# Side-chain changes in a minibinder against a Sphingomonadales TIM barrel protein

The target was a xylose isomerase-like TIM barrel domain-containing protein from Sphingomonadales.

Target sequence: MRKLALHQITMTEGGPDNLVRFAAETGLDGVCLFTSTPLDANGRDMFPVVDPTAAPSFKRLLRHHDVRIINAEYFPVMAELDVAQYLPGISLAAKLGAKRVVTHIHESAKPRAEDQLTKLCTIALDHELEVGLEFTGFAAGCNSLANAIALHDRVDQPNLKIAIDALHLFRTGGTLEQLQAIDPATIGYAQLCDGPDFRLSKNYLDEAMNRMIPGEGVFPLKKMVALLGPHVDIDIEVPNFANPARSSAKPWAQRAVTGSRYLFD

Starting binder sequence: ESEILEELEELHEAMSRVMSMDPDDAEEELEELKEQLNELFEEIREPDDEEAPKLQELFFMLLFFFMFVKIEIRERRRDDDDD

Predicted structure:
Amino acid sequence: MRKLALHQITMTEGGPDNLVRFAAETGLDGVCLFTSTPLDANGRDMFPVVDPTAAPSFKRLLRHHDVRIINAEYFPVMAELDVAQYLPGISLAAKLGAKRVVTHIHESAKPRAEDQLTKLCTIALDHELEVGLEFTGFAAGCNSLANAIALHDRVDQPNLKIAIDALHLFRTGGTLEQLQAIDPATIGYAQLCDGPDFRLSKNYLDEAMNRMIPGEGVFPLKKMVALLGPHVDIDIEVPNFANPARSSAKPWAQRAVTGSRYLFD
Amino acid sequence: ESEILEELEELHEAMSRVMSMDPDDAEEELEELKEQLNELFEEIREPDDEEAPKLQELFFMLLFFFMFVKIEIRERRRDDDDD
Repeated sequence: MRKLALHQITMTEGGPDNLVRFAAETGLDGVCLFTSTPLDANGRDMFPVVDPTAAPSFKRLLRHHDVRIINAEYFPVMAELDVAQYLPGISLAAKLGAKRVVTHIHESAKPRAEDQLTKLCTIALDHELEVGLEFTGFAAGCNSLANAIALHDRVDQPNLKIAIDALHLFRTGGTLEQLQAIDPATIGYAQLCDGPDFRLSKNYLDEAMNRMIPGEGVFPLKKMVALLGPHVDIDIEVPNFANPARSSAKPWAQRAVTGSRYLFD
Repeated sequence: ESEILEELEELHEAMSRVMSMDPDDAEEELEELKEQLNELFEEIREPDDEEAPKLQELFFMLLFFFMFVKIEIRERRRDDDDD
């Protein structure tokens, strides 16, 4: 049975500890969470990250609940940053037992994008981690399924896998036919959400921050999941930043989990 | 292009100011800032401007900052309610 995980952005309330407890309460196999984020002007992480000094106690929490870290976020290839700078976040991901680290390719210069992605894969491999290549319409260096396949093949690293985020797949013109044509071993994980339509949208940014519950939109999610190999982990990523500040995220996150489970019956 | 950079900086400053606002006012302001983010994104994803990829990178960082501010306002309101 493939692993089912909840992404931290779906439920940020109470930080990483609460994410793990909620995943356990809802019967999930894992979580996807940040071990590296951009810093604000005051040096604060933009998402709650497990303090490295708290890693031993966080590992005990994971073991206690039988919850694993599937994906560690966020390690983009950027125009002016060297991926070696991600070593602390990659090291933390490895210490916590994550399966892979996730990247987006913002660098549009192909030689540099390929060199930096190769370097990221080498660093990750030294830590026994996979690298998940997530294409998005927001990332000029890798903004479609076709571009992700081409980049994967040119970089040709043994631990590099393609990530299929449903929103980014269908809103950038990806199709089930394209997905079916890919060697299933190339895909490492998929991210579930739903959406109101296909191809590019003038509301793409808002849709990315406020995703639809699986089953409530028009994405062919059952067919998508059926085309993925049994090794492909599932990450429930359904942010809802429009939710009022006074409302708990737990009811929304529960709906996201419930909707996603119906795709596997 | 330098106009878009100025807009990105202005949005960053506006989001920073929201951190000091009353939570109810902050929620309203963040909704307006979100609309401005949507409009700005439409400007920078137009076909092949030589600087568009760099501007998209900076925009993505600003998007992360927006999500950070949203989370912080939510956490501060919860702390106030718990008192």

All structures and binding outcomes described here were predicted by computation, not measured.

## 1. Phe68→Tyr

Phe68→Tyr appeared beneficial to predicted binding. In binder helix 3, Phe68 lay against target Asp40 and Met46. Tyrosine preserved that packing and added a hydrogen bond to Asp40, suggesting that a hydroxyl suited this partly polar site. This variant became the working design.

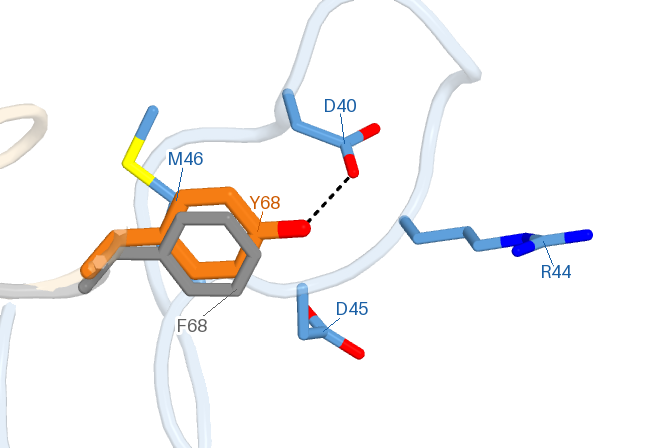
Phe68→Tyr near target Asp40 and Met46, with the old side chain in gray, the new one in orange and target residues in blue. In every panel, a dashed line is a polar contact in that particular model; only those that persist from model to model count as bonds in the text.

## 2. Arg45→Leu

With Arg45→Leu, predicted binding suffered. Arg45, in binder helix 2, had hydrogen-bonded to the backbone of target Ser201, whereas leucine, with no side-chain donor, only grazed target Gly137. That loss apparently outweighed a hydrogen bond gained between binder Lys70 and the backbone of target Phe241. Arginine was retained.

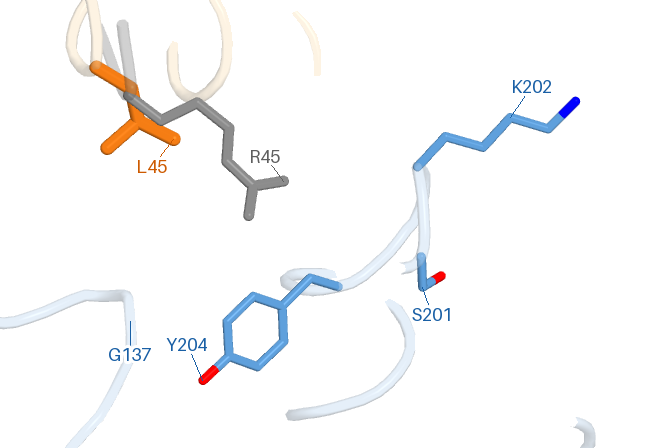
Arg45→Leu near target Gly137, Ser201, Lys202 and Tyr204.

## 3. Met61→Ile

Met61→Ile was a loss for modelled binding and was discarded. Both side chains reached from helix 3 to target Pro38 and Met78, although binder Met67 lost contact with target Phe47. Branched isoleucine may have fitted less easily than flexible methionine, but the local contacts did not explain the result.

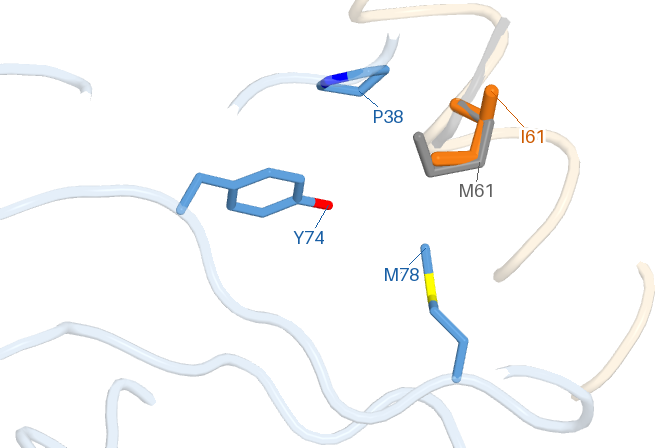
Met61→Ile beside target Pro38, Tyr74 and Met78.

## 4. Phe60→Leu

Phe60→Leu greatly impaired predicted binding. The helix 3 phenylalanine had nestled among target Tyr74, His106 and Phe138, and the variant could not be placed reliably on the target. Leucine probably lacked the size and flat face that this aromatic cluster favored, and Phe60 stayed.

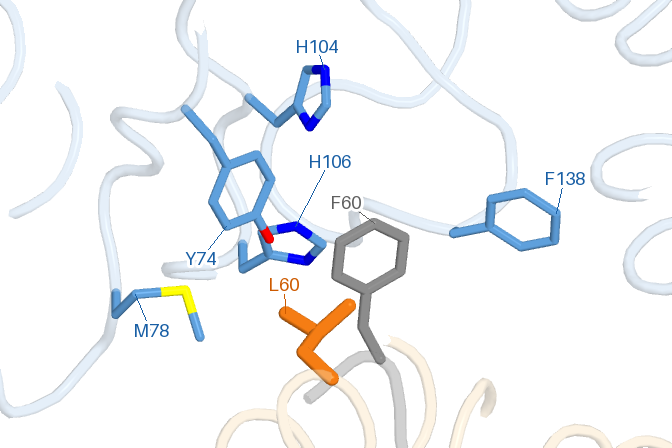
Phe60→Leu among target Tyr74, His104, His106 and Phe138.

## 5. Phe41→Met

Phe41→Met appeared highly detrimental to computed binding and was rejected. Phe41 had joined helix 2 to target Phe138 and Tyr204. With methionine, no dependable bound arrangement emerged, suggesting that a flexible hydrophobic chain could not replace the ring.

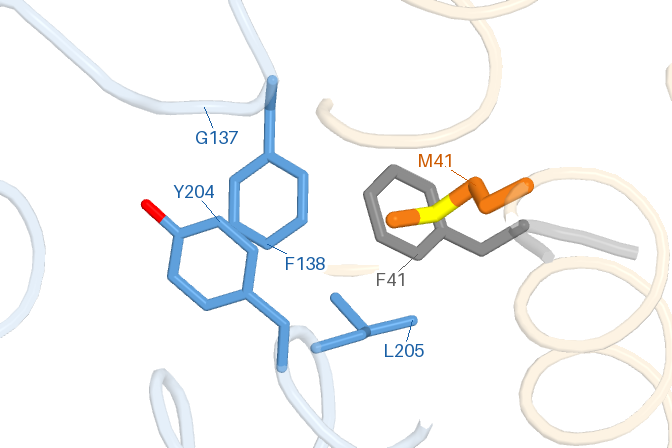
Phe41→Met near target Phe138, Tyr204 and Leu205.

## 6. Ile71→Met

With Ile71→Met, predicted binding improved. In the working design, this helix 3 isoleucine touched target Phe47 and Phe241. Methionine kept Phe47 and exchanged Phe241 for target Thr12, while binder Met67 lost its contact with Phe47. The longer, unbranched chain may have conformed better to these target loops. The change was carried forward alongside Tyr68.

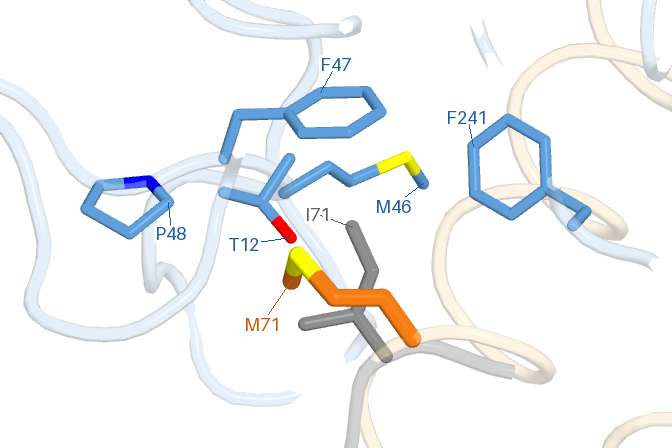
Ile71→Met among target Thr12, Phe47, Pro48 and Phe241.

## 7. Phe60→Glu/Leu63→Arg/Arg77→Lys

Phe60→Glu/Leu63→Arg/Arg77→Lys, all in helix 3, amounted to a large loss for predicted binding. Glu60 hydrogen-bonded to target Tyr74 and still met His106, but gave up Phe138. Arg63 lay against target Phe138 and Leu205, where leucine had covered Leu205 and Met209. Lys77 made no lasting contact, whereas arginine had touched target Ala245 near the like-charged Arg246.

Elsewhere, contacts formed with target Ala140, Asp206 and Pro244, while others with Ala79, Ser108 and Leu205 disappeared. Placing charges in largely hydrophobic sites was a plausible cause of the loss, although no single change could be blamed. None was kept.

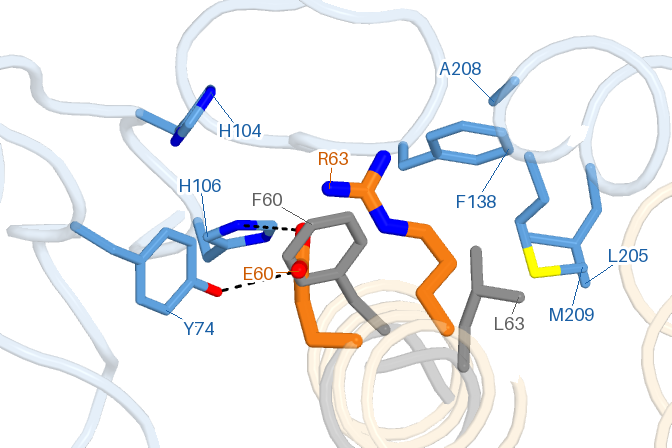
Phe60→Glu/Leu63→Arg near target Tyr74, His106, Phe138, Leu205 and Met209.

## 8. Phe66→Tyr

Phe66→Tyr did not appreciably move predicted binding. Either ring at this helix 3 position rested on target Met209, and the hydroxyl found no evident partner. Binder Glu42 gained contact with target Lys202 without apparent benefit, and the working design kept Phe66.

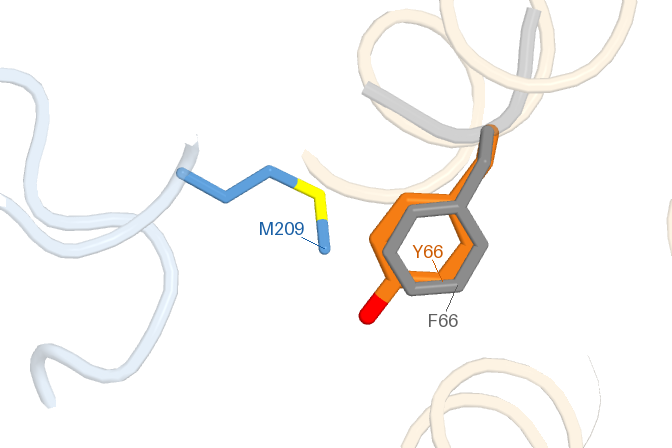
Phe66→Tyr beside target Met209.

## 9. Met67→Tyr

Met67→Tyr appeared severely detrimental to modelled binding. Methionine had extended from helix 3 between target Ile9, Met209 and Phe241, and the variant yielded no trustworthy placement. A bulky, rigid ring with a polar tip probably did not fit this hydrophobic space. Met67 remained.

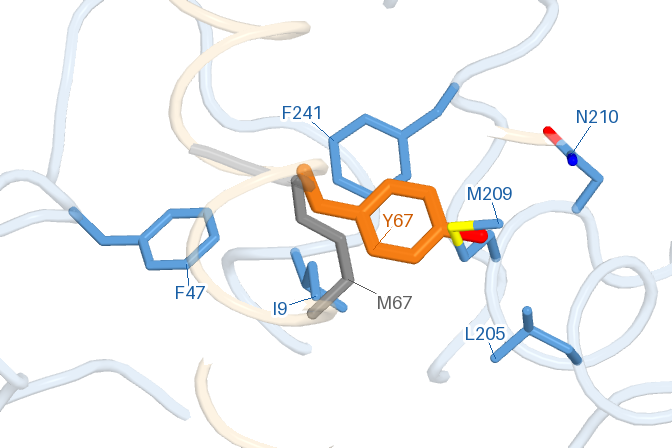
Met67→Tyr, overlaid on the earlier design's pose, near target Ile9, Phe47, Met209 and Phe241.

## 10. Glu57→Gln

In the case of Glu57→Gln, predicted binding suffered. Both helix 3 residues contacted target Met78, Ala79 and His106 and hydrogen-bonded to the Ala79 backbone. The contacts therefore offered no explanation, although the negative charge may have mattered. Glutamate was retained.

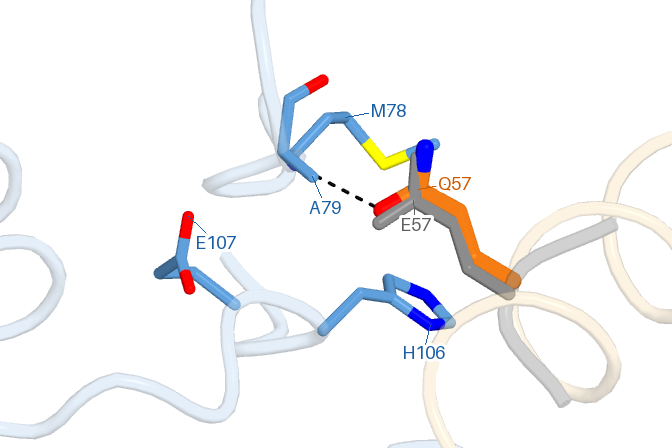
Glu57→Gln near target Met78, Ala79 and His106.

## 11. Asp81→Glu

Asp81→Glu was essentially neutral for computed binding and was not adopted. Near the end of helix 3, aspartate had formed a salt bridge with target Arg246, whereas glutamate held no persistent contact. Binder Asn38 gained contact with target Leu205. The result suggested that this peripheral salt bridge contributed little.

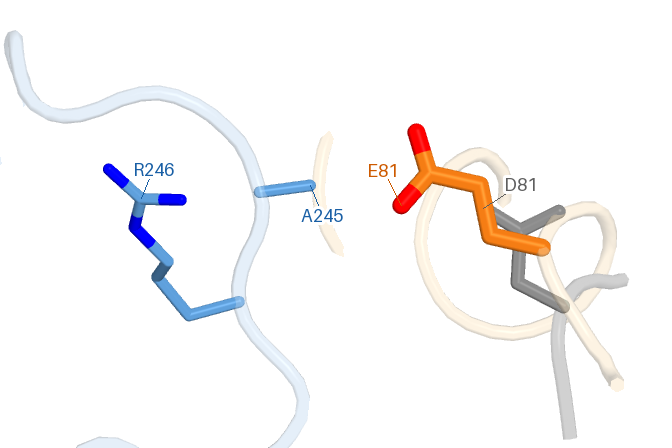
Asp81→Glu near target Ala245 and Arg246.

## 12. Phe65→His

Phe65→His left predicted binding about where it was. Both rings leaned from helix 3 onto target Met46, so the site seemed to tolerate greater polarity. Elsewhere, target Leu205 gained contact with binder Asn38 and lost it with Phe41. The working design was unchanged.

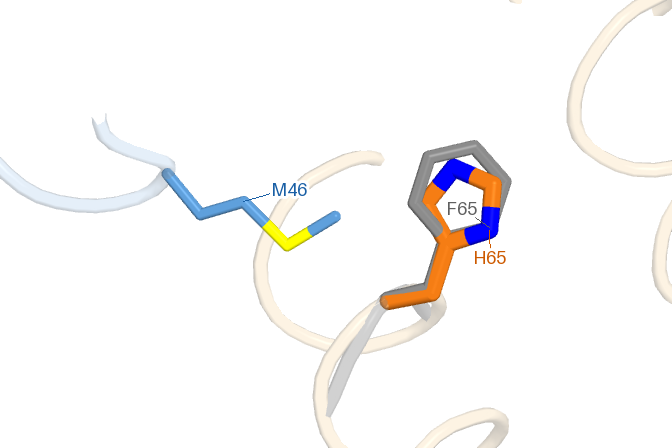
Phe65→His beside target Met46.

## 13. Leu37→Trp

Leu37→Trp appeared detrimental to predicted binding. The helix 2 leucine had only brushed target Leu205. Tryptophan packed against it, but the binder shifted, bringing its Lys34, Glu42 and Gln56 against target Leu205, Lys202 and His106, respectively. Binder Phe41 left Leu205, and Glu57 lost both its packing and its hydrogen bond with target Ala79. The large ring seemingly displaced more useful interactions, and the change was dropped.

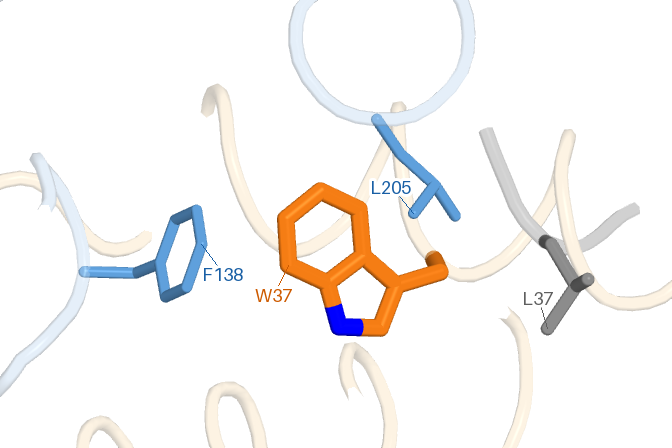
Leu37→Trp near target Phe138 and Leu205.

## 14. Gln56→Met

With Gln56→Met, modelled binding improved. Glutamine, in helix 3, had only skimmed target Phe138 and Ala140, whereas methionine settled against Phe138. Its nonpolar thioether probably suited the aromatic ring better than an amide did. Met56 joined Tyr68 and Met71 in the working design.

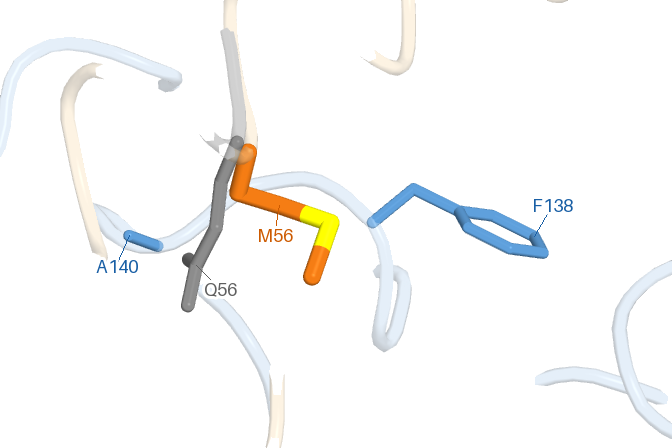
Gln56→Met beside target Phe138 and Ala140.

## 15. Glu57→Gln in the presence of Met56

Glu57→Gln, now made next to Met56, was a large loss for predicted binding and was again rejected. As before, glutamine preserved the contacts with target Met78, Ala79 and His106, including the backbone hydrogen bond. Binder Met61 also gained contact with target Pro38. The repeated loss was consistent with a role for charge, but the contacts did not explain its greater size.

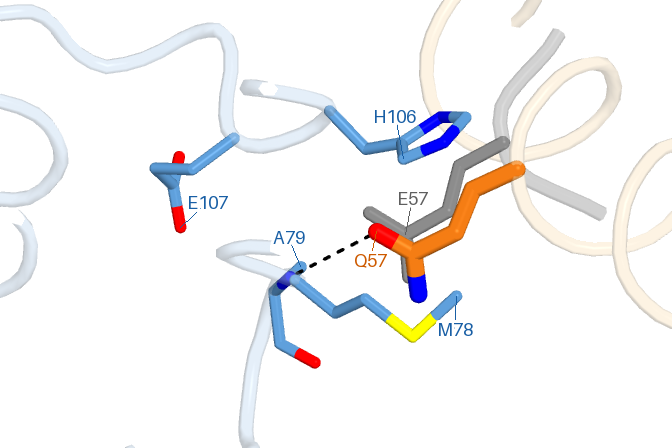
Glu57→Gln among target Met78, Ala79, His106 and Glu107.

## 16. Ser16→Asn/Asn38→Gln/Phe59→Leu

Ser16→Asn/Asn38→Gln/Phe59→Leu improved predicted binding. Position 16, in helix 1, had no stable target contact before or after. In helix 2, Asn38 had scarcely reached target Leu205 and Asp206, while the longer glutamine lay against Lys202 and Leu205. In helix 3, Leu59 maintained phenylalanine's contact with target Leu205.

Nearby, binder Leu37 engaged target Leu205, binder Phe41 traded Leu205 for Lys202, and binder Glu42 hydrogen-bonded to the Lys202 backbone. Better seating of helix 2 may have produced the gain, but the changes were not tested separately. All three were carried forward.

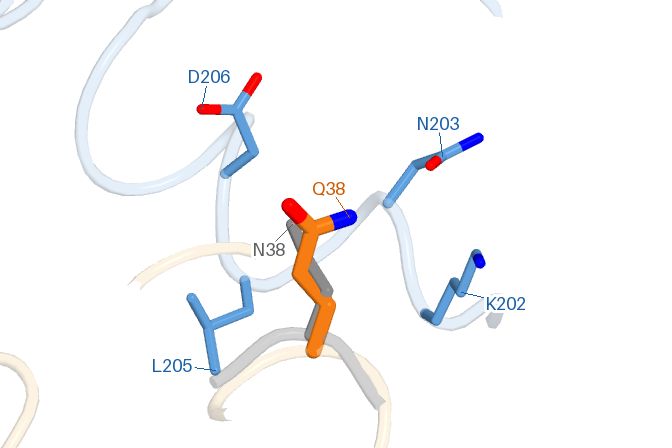
Asn38→Gln near target Lys202, Leu205 and Asp206.

## 17. Met61→Lys/Phe64→Met/Asp79→Glu

Met61→Lys/Phe64→Met/Asp79→Glu, all in helix 3, appeared inconsequential for predicted binding. Lys61 kept target Met78 but lost Pro38. Met64 kept target Pro38, Phe47 and Tyr74 but lost Phe34 and Met46. Neither residue at position 79 engaged the target consistently.

Binder Met71 exchanged target Pro48 for Phe241, while binder Met67 and Arg77 lost packing with target Ile9 and Arg246, respectively. The contacts did not show why this thinner packing was tolerated. The changes were not adopted.

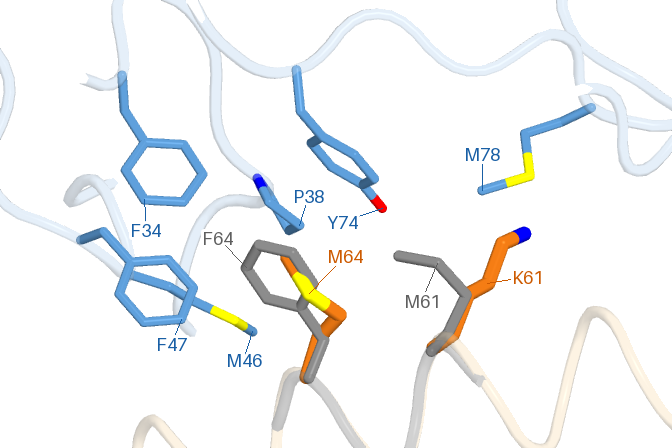
Met61→Lys/Phe64→Met among target Phe34, Pro38, Met46, Phe47, Tyr74 and Met78.

## Final design

Variant 16 was the best overall, carrying Ser16→Asn/Asn38→Gln/Gln56→Met/Phe59→Leu/Phe68→Tyr/Ile71→Met. Its predicted binding was far better than that of the starting design, and its interface was modelled with confidence.

Final binder sequence: ESEILEELEELHEAMNRVMSMDPDDAEEELEELKEQLQELFEEIREPDDEEAPKLMELLFMLLFFFMYVKMEIRERRRDDDDD

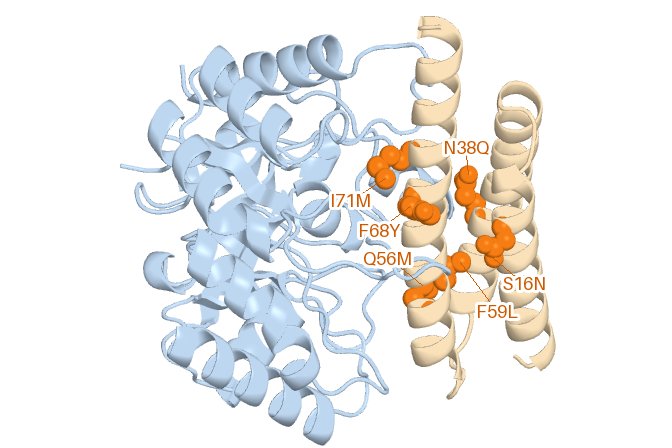
The final complex, with the target in pale blue, the binder in pale orange and side chains that differ from the start as orange spheres.

## What the predictions favored

The predictions favored a hydrophobic face on binder helix 3, supported by helix 2. Aromatic rings at binder positions 41 and 60 and methionine at 56 suited the region around target Phe138. Flexible methionines at 67 and 71 suited the surface around target Phe47, while leucines at 59 and 63 covered target Leu205.

The preferred polar residues in the binder were Glu57, Arg45 and Tyr68, although the hydrogen bonds seen earlier for the latter two were absent from the final model. Gln38 was favored as part of a combination. Positions 65, 66 and 81 tolerated the substitutions tried, as did 61 and 64 when changed to lysine and methionine alongside Glu79.

The predictions argued against removing the rings at 41 or 60, introducing bulky rings at 37 or 67, placing isoleucine at 61, and replacing Glu57 with glutamine or Arg45 with leucine. They also disfavored the combination that put charges at 60 and 63, within the hydrophobic face.